# Reading an antibody interface on a PepSY domain protein

The target is a PepSY domain-containing protein from Alphaproteobacteria. Its site spans an acidic helix face and neighbouring strands that mix charged and hydrophobic side chains.

Target sequence: MRNVLIAAAALGLLATPTMVQAQDPVTEEQAISIAERHGMVRLKDVDREDYGWEVEGWTADGREIEVEINHDGTVREIDIDDD

The binder is an antibody Fv with a heavy chain (HC) and a light chain (LC), each numbered sequentially.

Starting design: VH: QVQLQQSGPGLVKPSGTLSLTCAVSGASINGKNTLSWVRQSPGRGLEWIGGILSSGNTYYSPSLKSRVTMSVDQPKNQFSLHLTSVTAADTAVYYCARIEGFDDYWGQGTLVTVSS VL: DIQLTQSPSSLSVSVGDRVTITCRASQAIGNNLAWYQQKPGKAPKLLLYAADILQSGVPSRFSGSGSGTDFTLTISSLQPEDFATYYCQHGVIYSFFGGGTKVEIK

Co-folded model of the target and the binder:
Amino acid sequence: MRNVLIAAAALGLLATPTMVQAQDPVTEEQAISIAERHGMVRLKDVDREDYGWEVEGWTADGREIEVEINHDGTVREIDIDDD
Amino acid sequence: QVQLQQSGPGLVKPSGTLSLTCAVSGASINGKNTLSWVRQSPGRGLEWIGGILSSGNTYYSPSLKSRVTMSVDQPKNQFSLHLTSVTAADTAVYYCARIEGFDDYWGQGTLVTVSS
Amino acid sequence: DIQLTQSPSSLSVSVGDRVTITCRASQAIGNNLAWYQQKPGKAPKLLLYAADILQSGVPSRFSGSGSGTDFTLTISSLQPEDFATYYCQHGVIYSFFGGGTKVEIK
């Protein structure tokens, strides 16, 4: 998503405060933090994907958890083993 | 069994560079794990220095970030710590660690003294 | 930036005593808190993770509780091998340790 002001054409001032919040894609660190909020307590692996990130780890009860995170930080999928 | 063996000099001059190496046996450092360094000075407790995630990306303690570098030597199955511009405040026991899920493996510790 | 505050900084106790150590986080951390034991000259050893789950091989006299900001480690009946320093720890990427609690023989 781009936060571009159409009406800012006059000077496209980079300082227009509304905006420079063009969202950068979620970083590796942010993706891991999102997985933590969904119950991951130990990290196994983190992979960059075309959609964003795939974070794998373990929940407190020892089950594996996989969290797929889009570039915008929304969760694409959560899979927890039922073992 | 996974074992971590530390090596490196125990004495470093002020303003010099502290360099330590951790050799891992019984598991690959390219596996799905986190590699880290932690130090402990007398009376101060444990202080995390930094870590290397399975992605290969490194993260450092904010207080040490400007002076610390960690690296991996894949062929030797080793990872290393470098801390520049050392002072007496950097005198501590340094530990390497490998975290694989809920299994924490630690080196035996290396006392590094910063002294003339 | 998360700070972990342990209390007390030291305890003087006898074998058989019930020992309680607390850890307070500067902000909520859910249940993602571990406890480590360290004996002199040795590396830290993981005792509990996720606030209340015992690591394999850890005796059942150790237990943990808490969530959010307030956490407790309990040793129900202290044994001679339990004289050590105990640290709480939080974090997956960045690791934050408490200041430690030294449990000493009375």

All structures and binding effects here are computed, and none is measured. Each variant is built on and compared with the working design, the best so far. Binder residues are marked HC or LC, and unmarked residues are the target's.

## CDR-H3

What follows from changing F to R at HC position 102?

Predicted affinity is lower, so the starting design stays. The phenylalanine lies against V41, R42 and W58, whereas the arginine reaches only G62. An aromatic ring probably suits this partly hydrophobic patch better than a positive charge placed near R42.

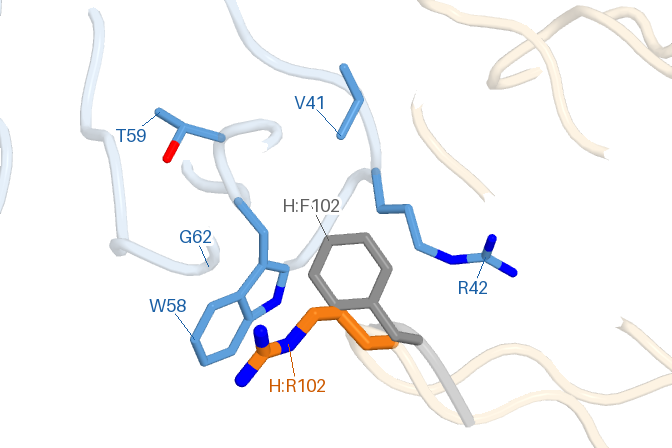
F to R at HC position 102 with target V41, R42, W58, T59 and G62, showing the old side chain in gray, the new in orange and target residues in blue. Here and below, any dashes link polar atoms that lie close in one sampled model; the text follows the consensus of the predictions, so the two can differ.

How does D to E at HC position 104 fare?

It is predicted to be advantageous and enters the working design. Both acids form a salt bridge with R42, but glutamate's extra methylene may allow better geometry. Elsewhere, LC N32 gains a hydrogen bond to the V41 backbone, while LC Y94 loosens from E29.

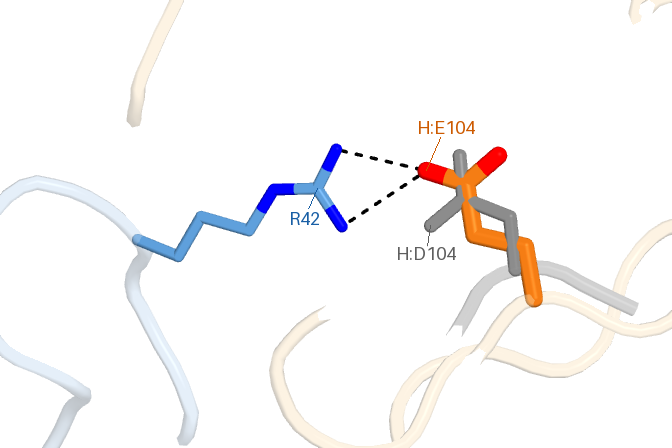
D to E at HC position 104 with target R42, the old binder laid onto the new pose.

What about G to E at HC position 101?

Computed binding goes down sharply, and glycine is kept. The backbone hydrogen bond to R42 survives, and the glutamate touches W58. However, HC T34 and HC S54 lose contacts with K44, and HC K32 comes close to that like charge. Fitting a side chain here seems to displace neighbouring loops.

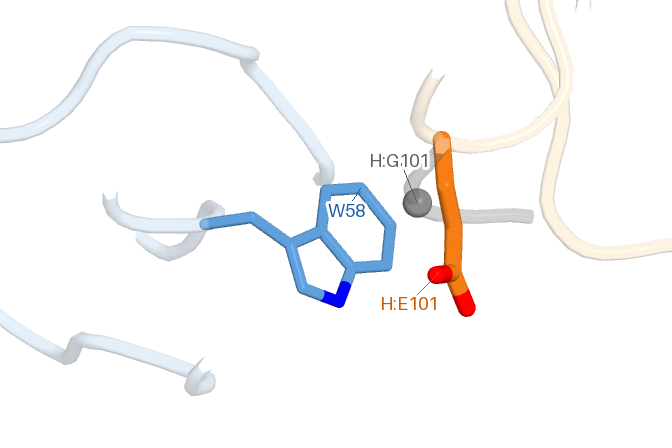
G to E at HC position 101 with target W58.

## CDR-H1, CDR-H2 and the light-chain loops

What happens with N to S at HC position 33 plus N to L at LC position 32?

The variant scores above the working design and replaces it. HC position 33 has no steady target contact either way. LC L32 trades a hydrogen bond to the V41 backbone for packing against V41 and E36, and LC Y49 gains a hydrogen bond to the A60 backbone. Leucine plausibly suits the nonpolar valine, though neither edit is tested alone.

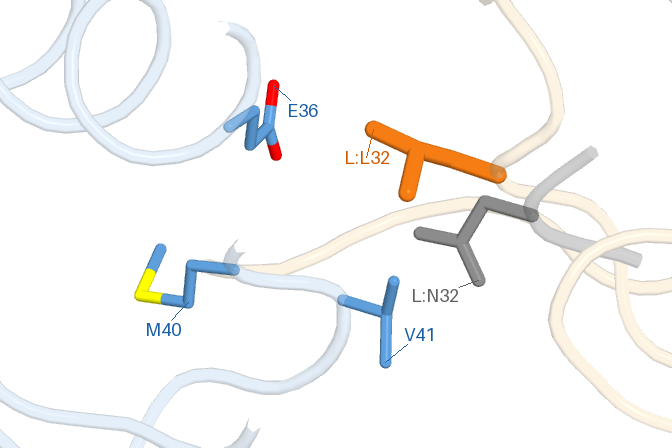
N to L at LC position 32 with target E36, M40 and V41.

How does the interface respond to L to Q at HC position 53?

The edit is predicted to be severely damaging and is dropped. This CDR-H2 leucine rests against L43 and D45, and with glutamine no reliable binding pose emerges. The side chains are similar in size, which suggests that nonpolar character matters beside L43.

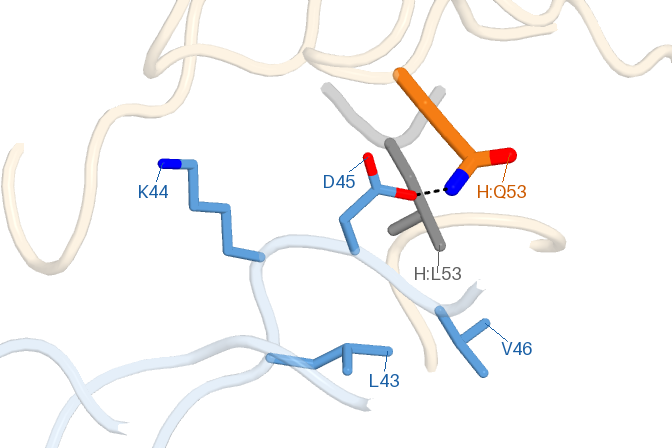
L to Q at HC position 53 with target L43, K44, D45 and V46.

Where does T to Q at HC position 34, with Y to G at LC position 94, leave the design?

Predicted affinity is far lower, and neither edit is kept. HC T34 sits against K44, while LC Y94 only grazes E29. The variant cannot be placed with confidence. Glutamine may be too long, or glycine may loosen CDR-L3, but the pairing leaves the cause open.

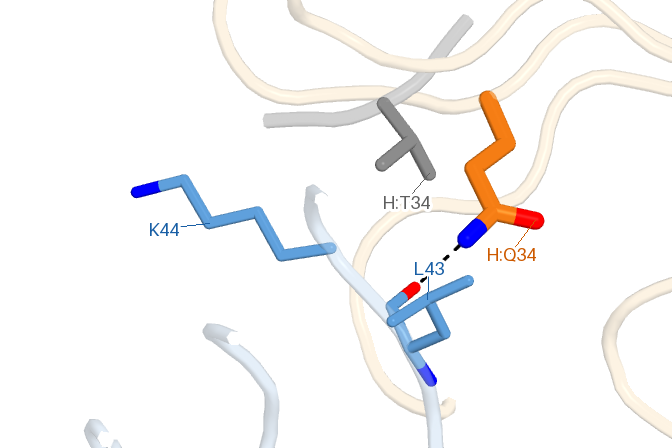
T to Q at HC position 34 with target L43 and K44.

What is the effect of S to G at HC position 54 together with E to P at HC position 104?

This variant scores far below the working design and is set aside, with no dependable pose. HC S54 normally hydrogen-bonds to the K44 backbone, and HC E104 pairs with R42. Glycine adds flexibility, while proline removes the charge and constrains the loop, so either could be responsible.

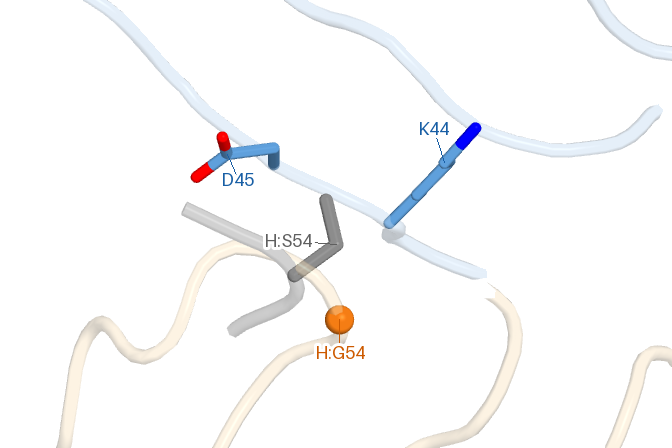
S to G at HC position 54 with target K44 and D45.

And T to P at HC position 34?

It is predicted to be tolerated, with no clear gain, so threonine remains. Proline keeps the K44 contact and adds W58. HC I99 also settles against R42, while LC V92 loses E36. The threonine hydroxyl appears dispensable, and a compact side chain may be enough.

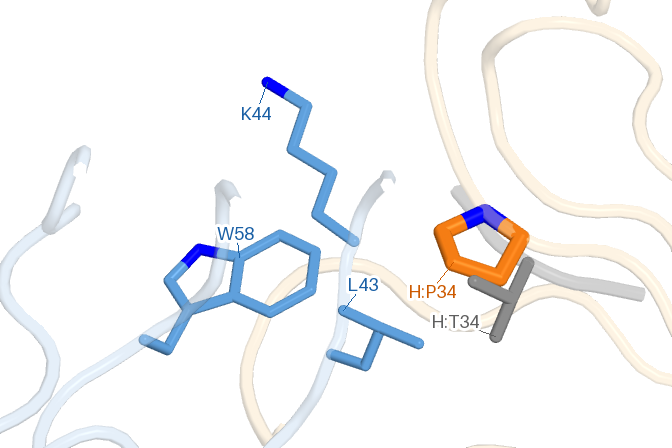
T to P at HC position 34 with target L43, K44 and W58.

## Loops around the V41 to V46 stretch

What comes of N to M at HC position 57 and G to M at HC position 101?

Computed binding goes down steeply, and both are discarded. HC M57 cannot make asparagine's hydrogen bond to the V46 backbone. HC M101 keeps its backbone bond to R42 and meets W58 and G62, but HC F102 loses T59 and G62. This echoes the disturbance seen with glutamate at HC position 101, although the lost hydrogen bond may contribute.

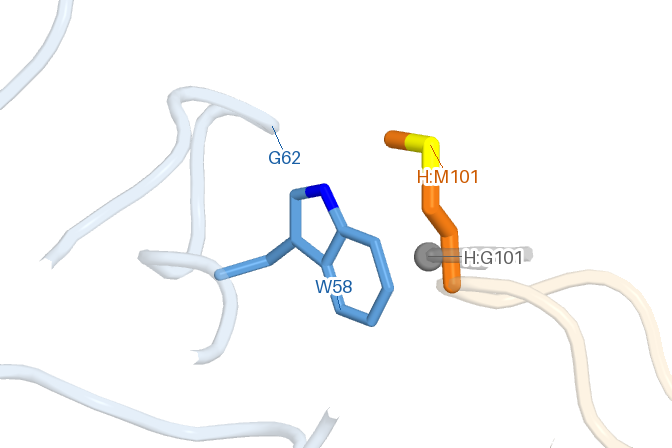
G to M at HC position 101 with target W58 and G62.

How does L to Q at HC position 53 behave alongside L to W at LC position 32?

The combination is predicted to be highly damaging and is not adopted. The leucines cover L43 and D45 from the HC side and E36 and V41 from the LC side, and without them no convincing pose is found. The glutamine has this effect alone, so all we learn about tryptophan is that it does not compensate.

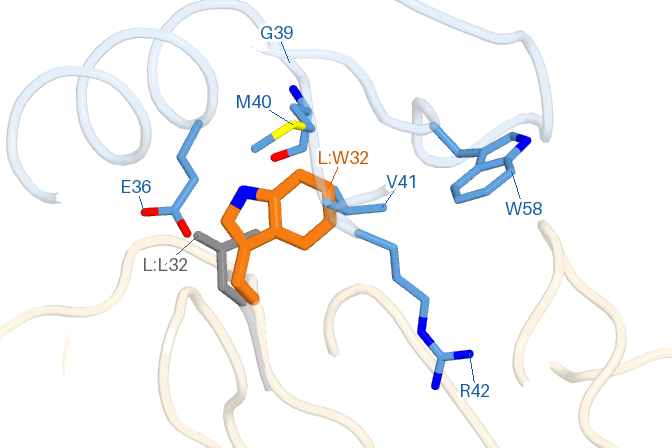
L to W at LC position 32 with target E36, M40, V41 and R42, the variant laid onto the earlier design's pose.

What results from I to S at HC position 99 with F to Y at HC position 102?

Predicted affinity is lower, leaving the working design unchanged. HC position 99 only brushes R42 with either residue. HC Y102 retains V41, R42 and G62 and hydrogen-bonds to the T59 backbone, but it gives up W58 and A60, and LC Y49 also loses A60. The hydroxyl may pull the ring from its seat, though the serine could share the blame.

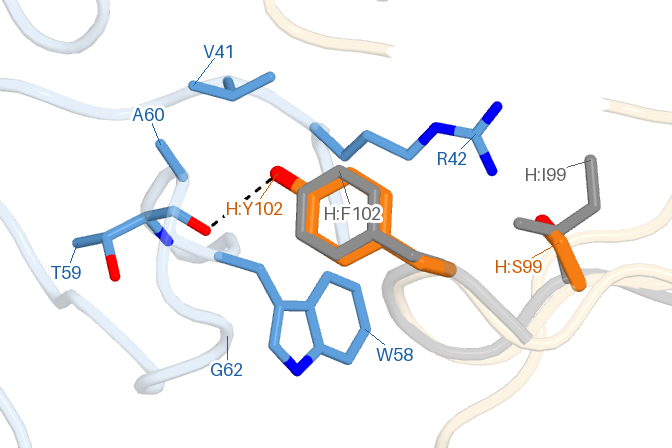
F to Y at HC position 102 and I to S at HC position 99 with target V41, R42, W58, T59, A60 and G62.

How do E to L at HC position 100 and G to T at HC position 101 turn out?

They score far below the working design and are left behind, yielding no trustworthy pose. HC E100 has only a glancing contact with W58, whereas HC G101 bonds to R42 through its backbone. Given the earlier glycine replacements, branched threonine is the likelier cause, but this variant does not isolate it.

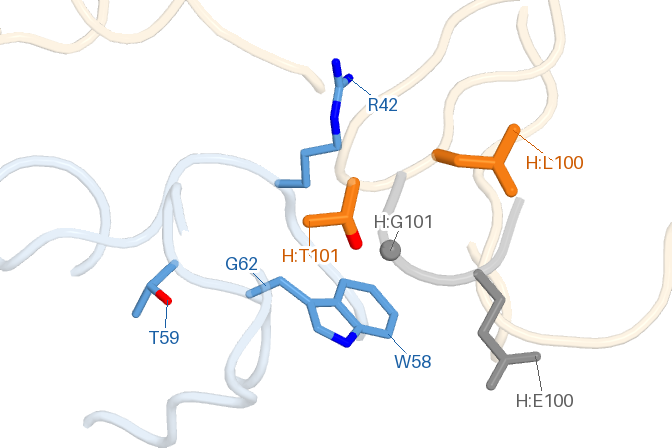
G to T at HC position 101 and E to L at HC position 100 with target R42, W58, T59 and G62.

## The flanks of the site

What does S to T at HC position 55 do when paired with L to Y at LC position 32?

Computed binding goes down by a wide margin, so neither is retained. HC T55 exchanges a hydrogen bond with D45 for one with E28 and touches V46. LC Y32 stays on V41 and bonds to the E36 backbone. Meanwhile, HC S54 loses its backbone pairing with K44, suggesting that the added bulk at one or both positions shifts the binder.

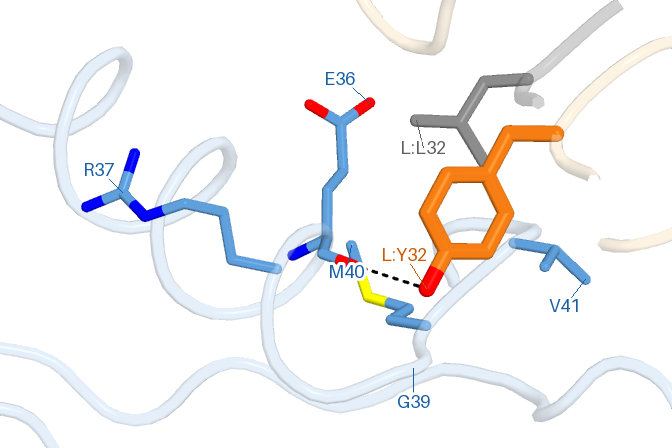
L to Y at LC position 32 with target E36, R37, G39, M40 and V41.

What about S to K at HC position 55 with V to S at LC position 92?

Predicted affinity is higher, and this becomes the working design. HC K55 replaces serine's hydrogen bond to D45 with salt bridges to D45 and D47. LC S92 gives up valine's packing on I32, E36 and L43 but hydrogen-bonds to E36. Both edits offer partners to acidic side chains, a plausible benefit, though their separate shares are unknown.

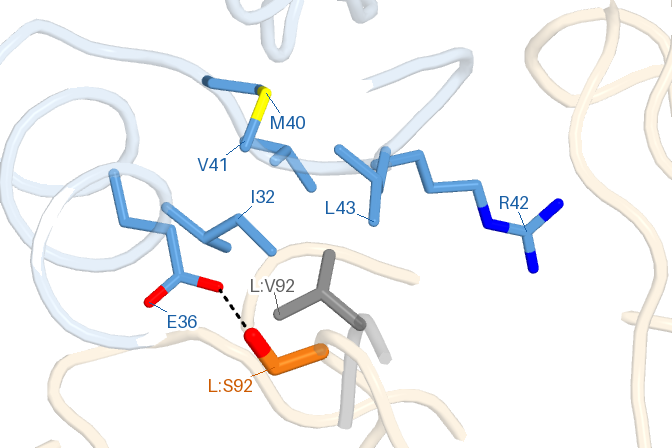
V to S at LC position 92 with target I32, E36, V41 and L43.

How does A to S at LC position 50 compare?

It scores about level with the working design, and alanine stays. Alanine rests on V41, while serine only skims V41 and A60, and LC I53 loses its A60 contact. These small CDR-L2 contacts seem to contribute little.

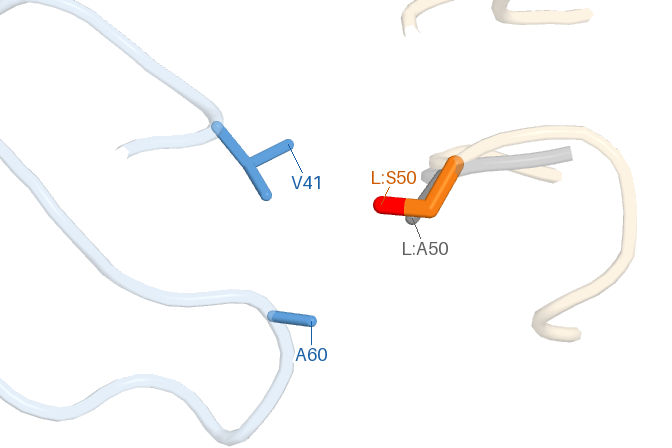
A to S at LC position 50 with target V41 and A60.

What follows from E to K at HC position 100?

The edit is predicted to be tolerated, without improvement, and is not carried forward. Either side chain makes only faint contact with W58, which probably explains why reversing the charge matters so little.

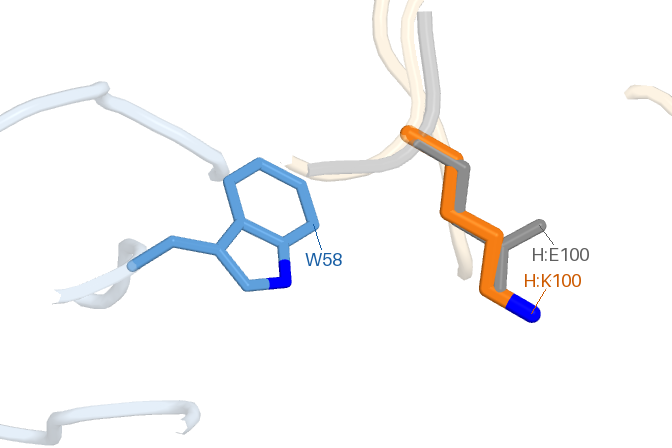
E to K at HC position 100 with target W58.

What happens with K to Y at HC position 55 and Y to I at LC position 49?

Predicted affinity is much lower, and both are dropped. HC Y55 hydrogen-bonds to D45 and E56 but cannot form lysine's salt bridges. In the framework, LC I49 touches R42 in place of tyrosine's packing and hydrogen bond at A60. HC L53 also loses L43 and K44, and HC F102 loses R42. The new bonds apparently cannot offset these losses, which cannot be assigned to either edit alone.

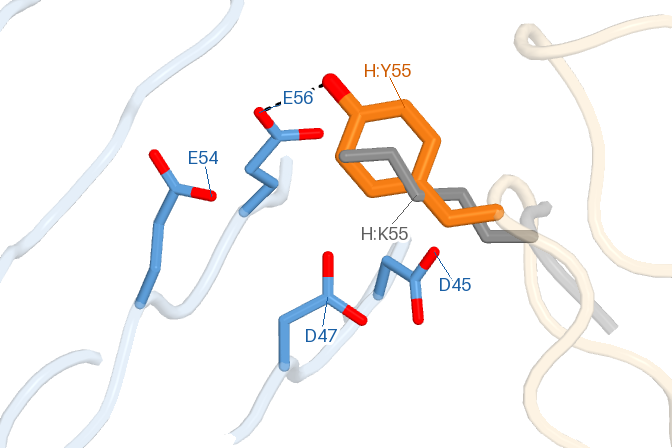
K to Y at HC position 55 with target D45, D47, E54 and E56.

## What this target wants

The best design overall carries HC S33, HC K55, HC E104, LC L32 and LC S92. It scores far above the starting design, and its predicted interface is confident.

Final design: VH: QVQLQQSGPGLVKPSGTLSLTCAVSGASINGKSTLSWVRQSPGRGLEWIGGILSKGNTYYSPSLKSRVTMSVDQPKNQFSLHLTSVTAADTAVYYCARIEGFDEYWGQGTLVTVSS VL: DIQLTQSPSSLSVSVGDRVTITCRASQAIGNLLAWYQQKPGKAPKLLLYAADILQSGVPSRFSGSGSGTDFTLTISSLQPEDFATYYCQHGSIYSFFGGGTKVEIK

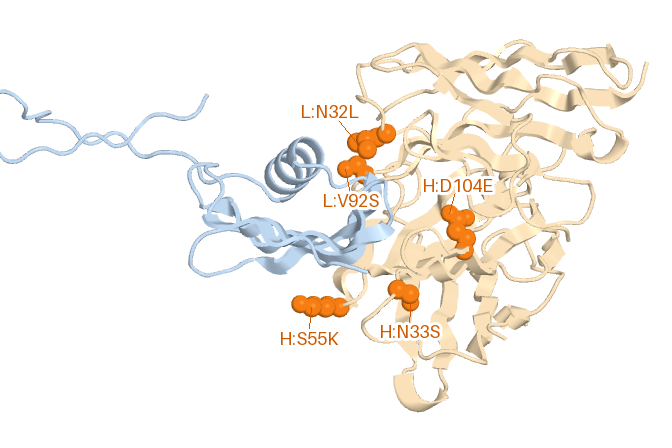
The whole final complex, with the target in pale blue, the binder in pale orange and side chains that differ from the start as orange spheres.

The predictions favor nonpolar contacts along V41 to L43: phenylalanine at HC position 102, leucine at HC position 53 and, less certainly, leucine at LC position 32. They also favor glycine at HC position 101, with its backbone bonded to R42, and glutamate at HC position 104 to pair with the same arginine.

On evidence from paired edits, they favor lysine at HC position 55 facing D45 and D47, and serine at LC position 92 facing E36. HC S54, HC N57 and LC Y49 bond to the target's backbone and look worth preserving, though none is tested alone. HC position 34 accepts compact threonine or proline, while HC position 100 and LC position 50 show some latitude.

The predictions argue against adding a side chain at HC position 101, making HC position 53 polar, or placing a positive charge at HC position 102. They also warn against gaining a local contact at the cost of those that hold neighbouring loops on the target.